Researcher: The target is a Uma2 family endonuclease from Pseudomonadota, possibly one domain of it, and the binder is an 85-residue minibinder.
Target sequence: MATSPRPGLITAAQFLEIDFGPDIKAELDNGVIRVVRSMAGGSYRNSRIQMNIGAILWTALKGSKCHVHGSDMAILIDDYSVRYPDLSVFCGKQDKAFDEIKAANDPVMIVEILSPSTALLDQGLKLDEYRAIPSVLAVLLVDPKAECVRVLSRTGPNAWTDEMHGDRKAISISGLSIELSLTDIFAR
Starting binder sequence: MRRRRRRIDLNFPLRSLRDDDDLEEAQELARRKFEDQFDDDDDDDDEVEVVFKDDDGKTLPFVFEDMSIDEIYEAFFRILKVFFR

Computed backbone of the complex, before any changes:
């Protein structure tokens, strides 16, 4: 096949071939590779919250068909966009044939932990992308500073509820039969 | 506080790249331009965005945010590896 030295827009297939190493994070944004270091350098607080949510989800999903993944699992939005949410949940991928996939297009739950530099994008374009994925039942936007969680839950193909949780009540994700405690999420 | 993005445009001669020596030369030119645009007295926490342009001035589809120049070169060469293999 003839090589092309002049890239136009980058496809997801091309993007997923790039090995950026462990210290550099990148996403594909409508055919443009966005490379950042600061996305990987979260605060001590954000790191704890991510681990808390991961542990909660792992425990709640144990024994089911569903499993939680960290920020290294790529979500294929379309042929020109690839995202790495802080946490994602996939179901039905126990076959060894899935061991080597680099991206998946069927998450059932997505969690983004907001930072000042990403909050607008996470609550705008990326949120629209996640809600457009038919498999997604819930999107959680976690605010470490305000210690609240915005929960968007699918009620129909194009219908969603949008709830803000800032007290100590449990968040129920009815499509997955799980509950998450804000106390546990923000535990120090 | 106001957020500011400072964009630094670097030229990259894609048409003439054939081997590692060409890439090294382009990297050195980009480093010099990058350093010339940075003010040692600048103490702002502004985010920096670096983009590359080809020989025709067209913006290449890569954006580098909040990275040191050494980190940008490492990432850029990893991207180029996919396109020039």
């Amino acid at each position: 096949m003839a090589t092309s030295p002049r890239p136009g827009l980058i496809t997801a297939a091309q993007f997923l071939e790039i090995d950026f190493g462990p210290d550099i994070k990148a996403e594909l944004d409508n055919g443009v590779i966005r490379v950042v270091r600061s996305m990987a350098g979260g605060s001590y607080r954000n790191s704890r919250i991510q681990m808390n949510i991961g542990a909660i989800l792992w425990t709640a999903l144990k024994g089911s068909k569903c499993h939680v993944h960290g920020s290294d699992m790529a979500i294929l939005i379309d042929d020109y966009s690839v995202r790495y949410p802080d946490l994602s949940v996939f179901c039905g991928k126990q076959d060894k044939a899935f061991d080597e996939i680099k991206a998946a297009n069927d998450p059932v739950m997505i969690v983004e932990i907001l930072s000042p530099s990403t909050a607008l994008l996470d609550q705008g374009l990326k949120l629209d992308e996640y809600r457009a994925i038919p498999s997604v039942l819930a999107v959680l936007l976690v605010d470490p500073k305000a210690e609240c969680v915005r929960v968007l839950s699918r009620t129909g193909p194009n219908a969603w509820t949008d709830e803000m949780h800032g007290d100590r009540k449990a968040i129920s994700i009815s499509g997955l039969s799980i509950e998450l405690s804000l106390t546990d999420i923000f535990a120090r | 506080m106001r957020r500011r993005r400072r964009r630094i445009d670097l030229n990259f001669p894609l048409r003439s790249l054939r081997d590692d020596d060409d890439l090294e030369e382009a990297q050195e030119l980009a480093r010099r331009k990058f350093e010339d645009q940075f003010d040692d007295d600048d103490d702002d926490d502004d985010e920096v965005e670096v983009v590359f342009k080809d020989d025709d001035g067209k913006t290449l589809p890569f954006v580098f945010e909040d990275m040191s120049i050494d980190e940008i070169y490492e990432a850029f060469f990893r991207i180029l590896k996919v396109f020039f293999r």
Where does the binder sit?

Modeller: Everything here is computed, the structures as well as the outcomes: each change in binding is a prediction that no experiment has checked. In the starting model, the binder's strand 3 (F62 to E65) runs beside the target strand holding I33, R34 and V35, and backbone hydrogen bonds join the two. Just before it, the binder's P61 rests against the target's I10 and V32. The binder's helix 2 covers a greasy patch made by the target's I18, F20 and I24. At the edges are charges: the binder's E71 pairs with the target's R37, and the binder's E49 and E65 both pair with the target's R34.

Researcher: Trial 1 is a single swap, T59E, in the loop before strand 3. Does the added negative charge matter?

Modeller: Predicted affinity is about the same, so the parent sequence stays as it is. T59 has no steady contact with the target, and neither does E59. A side chain that meets nothing has little to gain or lose at the interface, which probably explains the flat result.

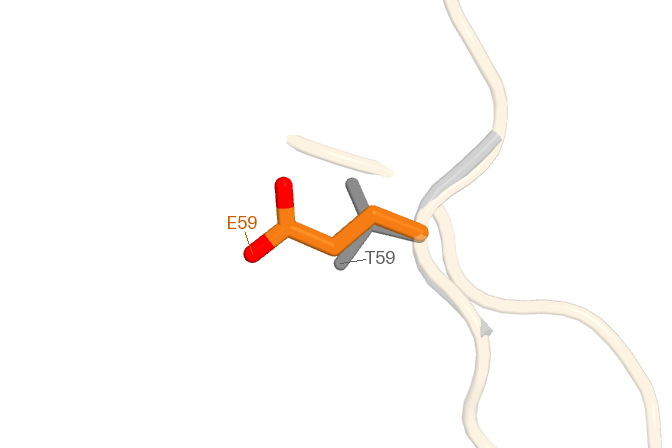
T59E, with the old side chain in gray and the new one in orange; target residues would be blue, but none is close enough to be drawn. Throughout, dashed lines are the polar contacts of just the one model drawn; only those that persist from model to model count as bonds in the text.

Researcher: Trial 2 pairs E47I, in strand 2, with I79M, in helix 2. How does it fare?

Modeller: Predicted affinity is far lower, and the parent sequence is kept. E47 only brushes the target's S117, but I79 sits among the target's I18, F20 and I33. With both swaps in place, the model can't settle on a trustworthy binding position, so there are no new contacts to read. Disturbing I79's greasy contacts may be part of the cause, but the pair doesn't separate the two swaps.

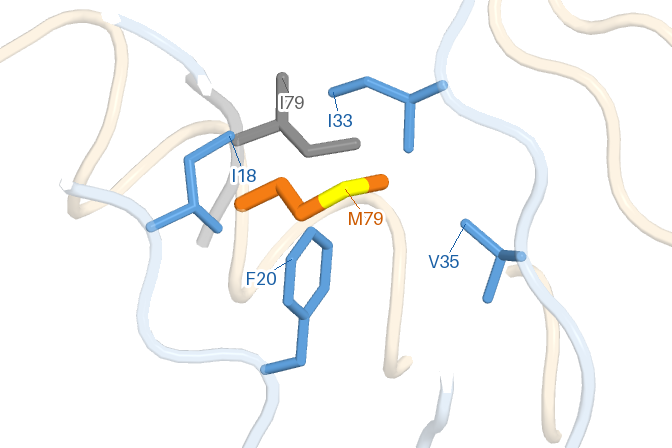
I79M in helix 2, with the target's I18, F20, I33 and V35.

Researcher: Trial 3 combines E65T, in strand 3, with F77R, in helix 2. One removes a charge and the other adds one. Which way does it go?

Modeller: The pair ranks better in the predictions, and both swaps join the parent sequence. E65 pairs with the target's R34 and lies against V36. T65 gives up both contacts but keeps the backbone hydrogen bond with V35. Position 77 has no steady target contact before or after. The contacts show a loss and no gain, so they don't explain the improvement, and the credit stays shared.

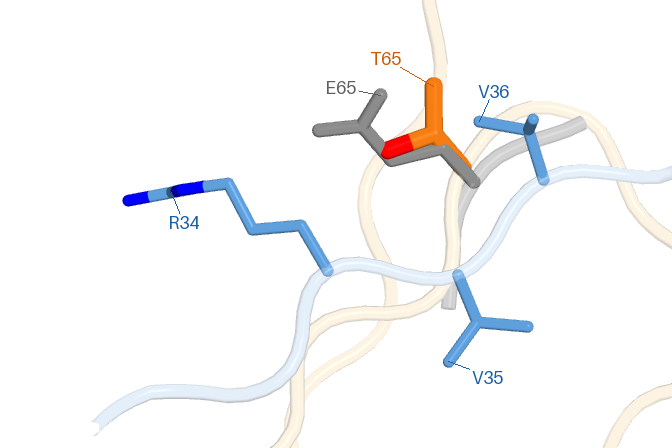
E65T in strand 3, beside the target's R34, V35 and V36.

Researcher: Trial 4 makes two matching swaps in strand 3, F62Y and F64Y. Each adds one hydroxyl group to an aromatic ring. Is that harmless?

Modeller: No, predicted affinity decreases, and the parent sequence stands. The binder shifts on the target. F62 rests on I33, while Y62 moves to G8 and V32. F64 rests on V35, while Y64 lies against V32 and R34. New backbone hydrogen bonds form, but P61 and V63 lose theirs with I33. The added hydroxyls are polar, which may suit this greasy stretch less well than plain rings do.

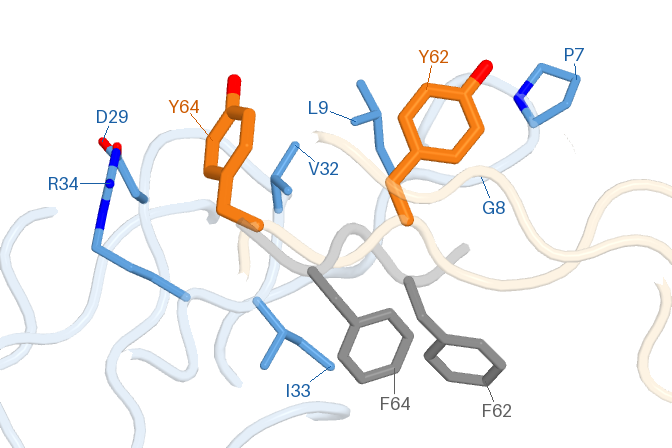
F62Y and F64Y, with the old binder laid onto the new pose, near the target's G8, V32, I33 and R34.

Researcher: Trial 5 takes two loop positions, R3Y and K58I. Both trade a positive charge for a more greasy side chain. What is the result?

Modeller: It ranks worse by prediction, so neither swap is kept. The direct contacts are slight throughout: R3 brushes S117 and Y3 touches nothing steadily, while K58 grazes P7 and I58 grazes G8. Elsewhere, P61 loses its contact with the target's I10, and the salt bridge to R34 passes from E49 to E47. The loss at P61 may contribute, but the two swaps can't be told apart.

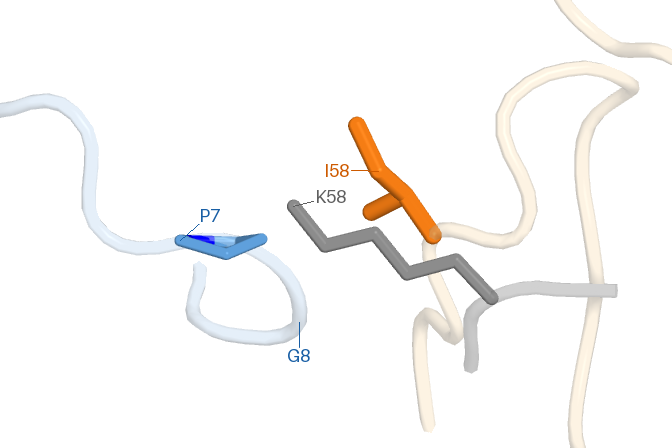
K58I, with the old binder laid onto the new pose, near the target's P7 and G8.

Researcher: Trial 6 is N11E alone, in strand 1. Does a charge there change anything?

Modeller: Yes, predicted affinity drops by a large margin, and the parent sequence is unchanged. Neither N11 nor E11 has a steady target contact, yet the whole binder shifts. P61 again comes away from I10, which L60 now meets instead, and E47 replaces E49 as the partner of R34. The swap seems to act indirectly, through the binder's placement. The contacts don't show why the drop is so large.

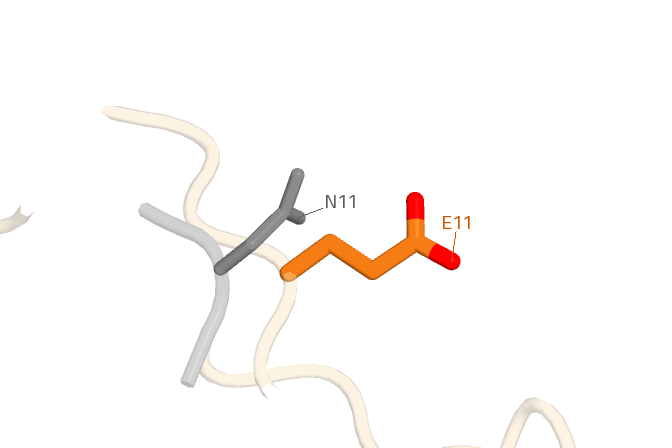
N11E, with the old binder laid onto the new pose; no target residue is close enough to be drawn.

Researcher: Trial 7 is also a single swap away from the target: D20L, in helix 1. Does it follow the same pattern?

Modeller: No, this one ranks better in the predictions, and L20 enters the parent sequence. Neither D20 nor L20 meets the target steadily. The one listed change is a loss, the salt bridge between the binder's E49 and the target's R34. That bridge is evidently not essential to the predicted gain, but the contacts don't say where the gain comes from.

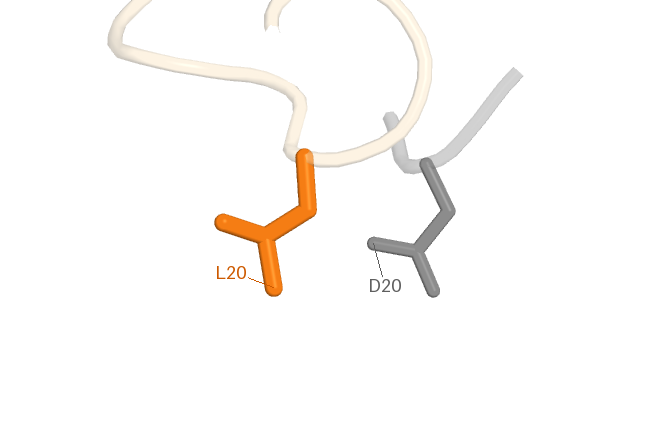
D20L in helix 1; no target residue is close enough to be drawn.

Researcher: Trial 8 joins F64L, in strand 3, to V82W, in helix 2. One side chain shrinks and the other grows a great deal. How does the pair rank?

Modeller: Far worse by prediction, and the parent sequence remains. F64 rests on V35, and V82 lies against the target's E17 and I18. After the swaps, the model finds no position it can trust. Tryptophan is much bulkier than valine and may not fit where V82 sits, but F64L could be equally to blame.

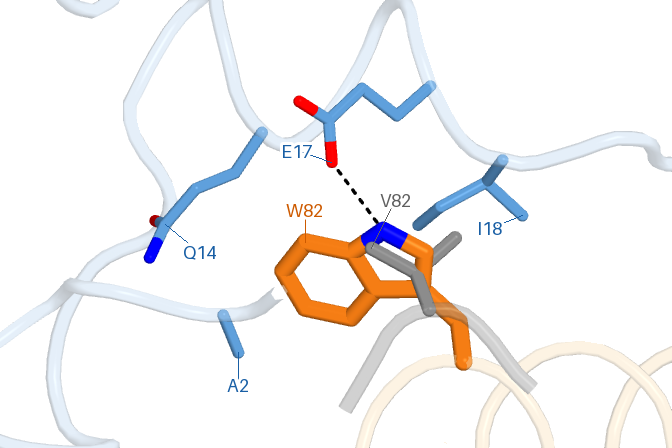
V82W in helix 2, with the target's A2, Q14, E17 and I18.

Researcher: Trial 9 pairs L17I, in a loop, with F62M, in strand 3. Can methionine stand in for the aromatic ring?

Modeller: Not in this pair: predicted affinity is lower, and the parent sequence holds. L17 merely grazes P5, and I17 loses even that. F62 touches I10 and I33, while M62 keeps only I33. The binder shifts, and P61 loses I10 too. A slim, flexible methionine probably covers I10 less well than a broad ring, though L17I changes at the same time.

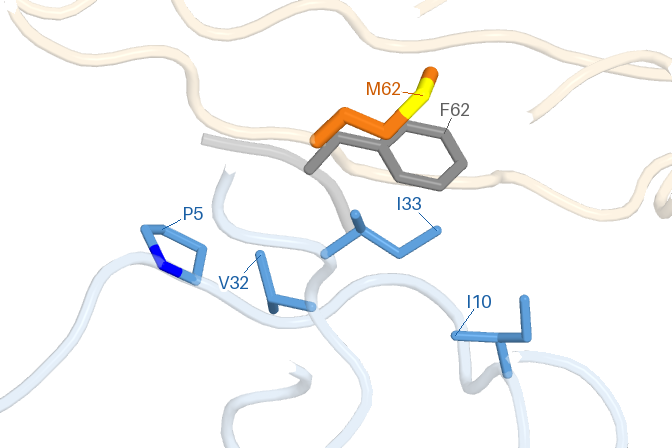
F62M in strand 3, with the target's P5, I10, V32 and I33.

Researcher: Trial 10 repeats F62M with a different partner, L14F, in a loop near the start of the chain. Does the new partner help?

Modeller: It doesn't, as the pair ranks worse in the predictions and is set aside. L14 lightly touches S4 and P5, and F14 has no steady contact. M62 now only skims I33. P61 loses both I10 and its backbone hydrogen bond with I33, and A75 leaves I24. The weaker hold at position 62 again fits the loss of the ring, but L14F may contribute.

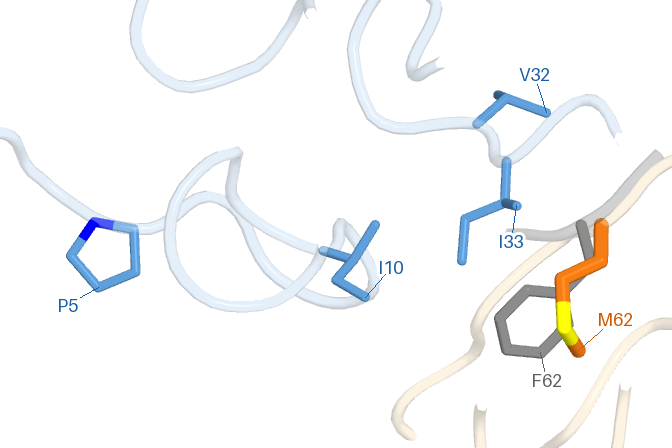
F62M beside a different partner swap, with the target's P5, I10, V32 and I33.

Researcher: Trial 11 brings back L17I, this time with A75V, in helix 2. What does the slightly larger side chain do?

Modeller: Predicted affinity increases, and both swaps are carried forward in the parent sequence. A75 touches the target's I24, while V75 reaches both I24 and F20. I79 gives up its own contact with F20. Valine offers more greasy surface than alanine, which likely suits this patch. L17I loses a faint touch on P5, and its share of the gain is unknown.

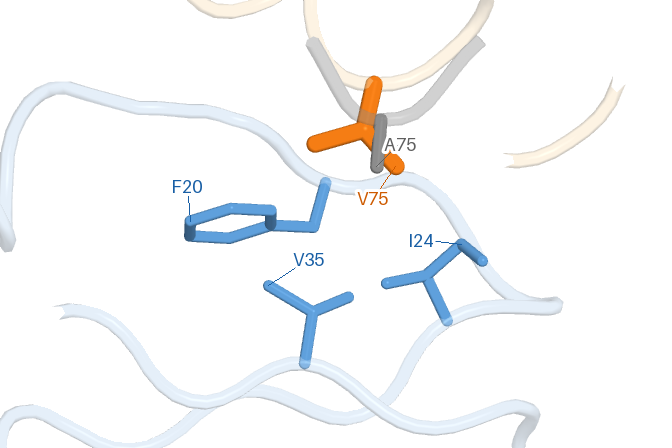
A75V in helix 2, with the target's F20, I24 and V35.

Researcher: Trial 12 combines P61I with D66K, at the two ends of strand 3. Both sit in loops. What happens?

Modeller: The pair ranks far worse by prediction, and the parent sequence stays. I61 keeps the backbone hydrogen bond with I33 but trades I10 for V32. D66 has a backbone hydrogen bond to the target's R37, and K66 only skims that residue. Farther along, R78 loses its hydrogen bond to the backbone of D19. Lysine and R37 are both positive, so some repulsion is plausible, but P61I may matter as much.

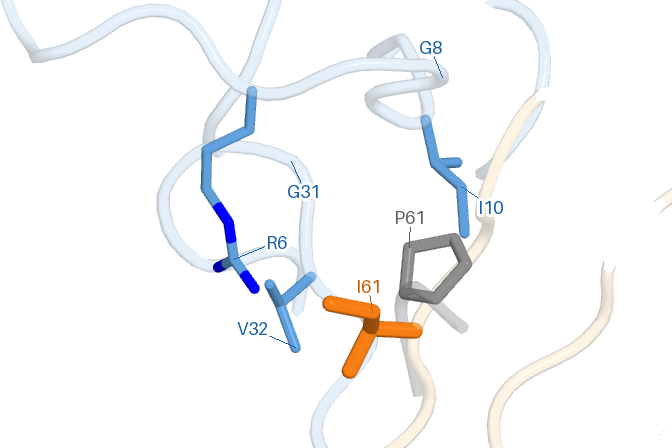
P61I, with the target's G8, I10, G31 and V32.

Researcher: Trial 13 pairs R5Y, in strand 1, with F62I, in strand 3. Is either position forgiving?

Modeller: The pair doesn't suggest so: predicted affinity is far lower, and nothing is carried forward. R5 forms a salt bridge with the target's D122, and Y5 has no steady contact. I62 still rests on I33, as F62 does, but the binder shifts and P61 loses both I10 and its bond with I33. Tyrosine carries no positive charge to pair with D122, a likely part of the cost.

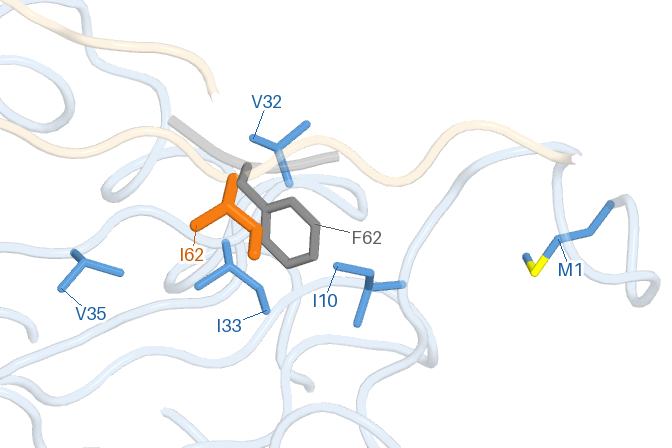
F62I in strand 3, with the target's I10, V32, I33 and V35.

Researcher: Trial 14 tests P61I alone. What does it show without a partner?

Modeller: Predicted affinity is far lower with this swap by itself, so the parent sequence keeps P61. As before, I61 holds the backbone hydrogen bond with I33 but moves from I10 to V32. V63 also loses R34, and F83 loses Q14. Isoleucine is just as greasy, so greasiness alone is evidently not enough. Proline's rigid ring may be what keeps this loop against I10.

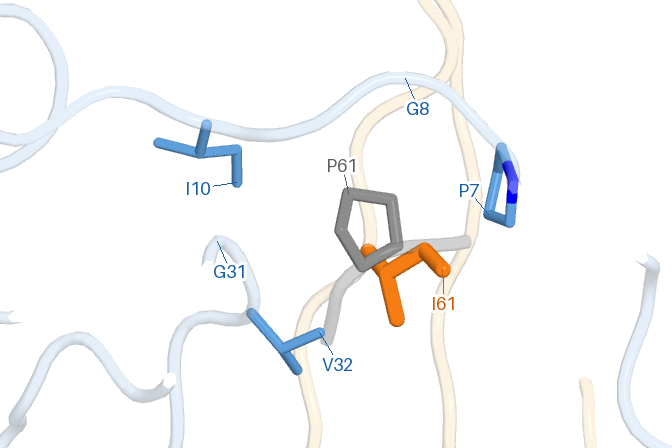
P61I as a single swap, with the target's P7, G8, I10 and V32.

Researcher: Trial 15 adds T59E to P61I. Does the extra charge rescue the loop?

Modeller: Not enough, since the pair still ranks worse than the parent sequence by prediction, though the drop is less severe than for P61I alone. E59 lightly touches P7 and G8. I61 again rests on V32 instead of I10, and here the backbone hydrogen bond with I33 is gone as well. The contacts don't clearly explain why the loss is smaller.

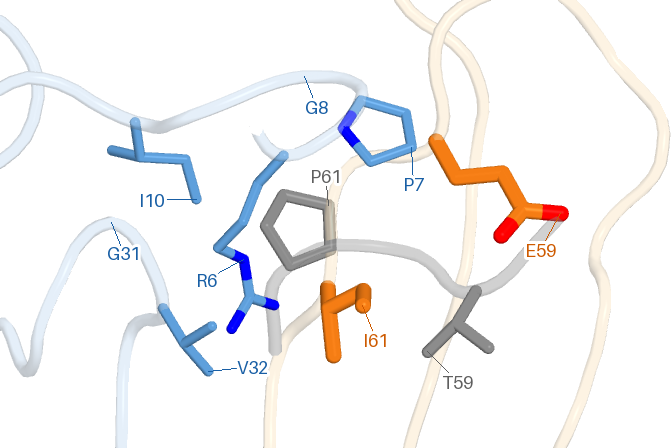
T59E and P61I together, with the target's P7, G8, I10 and V32.

Researcher: Trial 16 returns to D66K, now with D45A, in the loop before strand 2. How does it rank?

Modeller: Far worse in the predictions, and the parent sequence is unchanged. Position 45 has no steady target contact before or after. K66 again loses the backbone hydrogen bond to R37. P61 leaves I10, V75 leaves F20, and R78 loses D19. Placing a positive side chain near R37 again looks unfavorable, although D45A isn't ruled out.

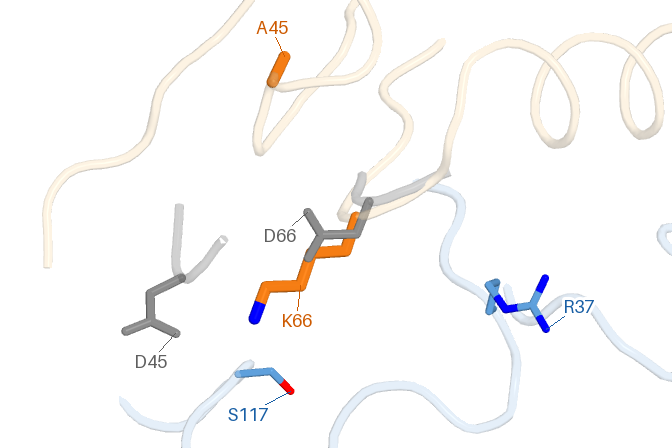
D66K and D45A, with the target's R37 and S117.

Researcher: Which sequence is the overall best, and how does it compare with the start?

Modeller: It is the parent sequence left after trial 11, with L17I, D20L, E65T, A75V and F77R. It ranks far better than the start by prediction, and its modelled interface is confident.
Final binder sequence: MRRRRRRIDLNFPLRSIRDLDDLEEAQELARRKFEDQFDDDDDDDDEVEVVFKDDDGKTLPFVFTDMSIDEIYEVFRRILKVFFR

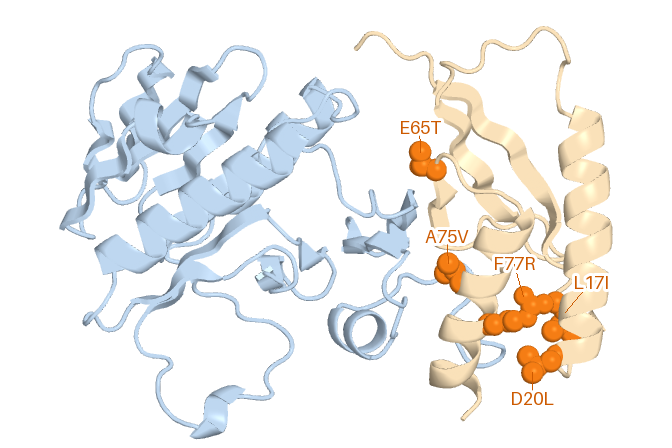
The whole final complex, with the target in pale blue, the binder in pale orange and the side chains that differ from the start as orange spheres.

Researcher: What does this target want from a binder?

Modeller: The predictions favor a strand laid beside I33 to V35, with a helix over I18, F20 and I24.

The clearest single position is 61, where proline is favored. P61I ranks worse in all three trials, including alone, and each time the contact with I10 is lost. Other swaps that pull P61 off I10 rank worse too.

At 62 and 64, plain phenylalanine is favored. Tyrosine, methionine and isoleucine at 62, and tyrosine and leucine at 64, all rank worse, but always beside another swap. At 65, a small threonine serves well without a charge for R34, though it arrives with F77R. D66 is best left alone, since lysine fails there in two pairs.

On the helix, the greasy patch appears to want snug, branched side chains: valine at 75, isoleucine at 79 and valine at 82. The evidence comes from pairs. E71 against R37 and R78 against D19 supply matching charges, though neither is tested by a swap. A positive residue at 5 suits D122.

What to avoid is polarity added to the greasy strand, bulk at 82 and positive charge near R37. Positions that never touch the target also need care: N11E ranks far worse and D20L better, and the contacts explain neither.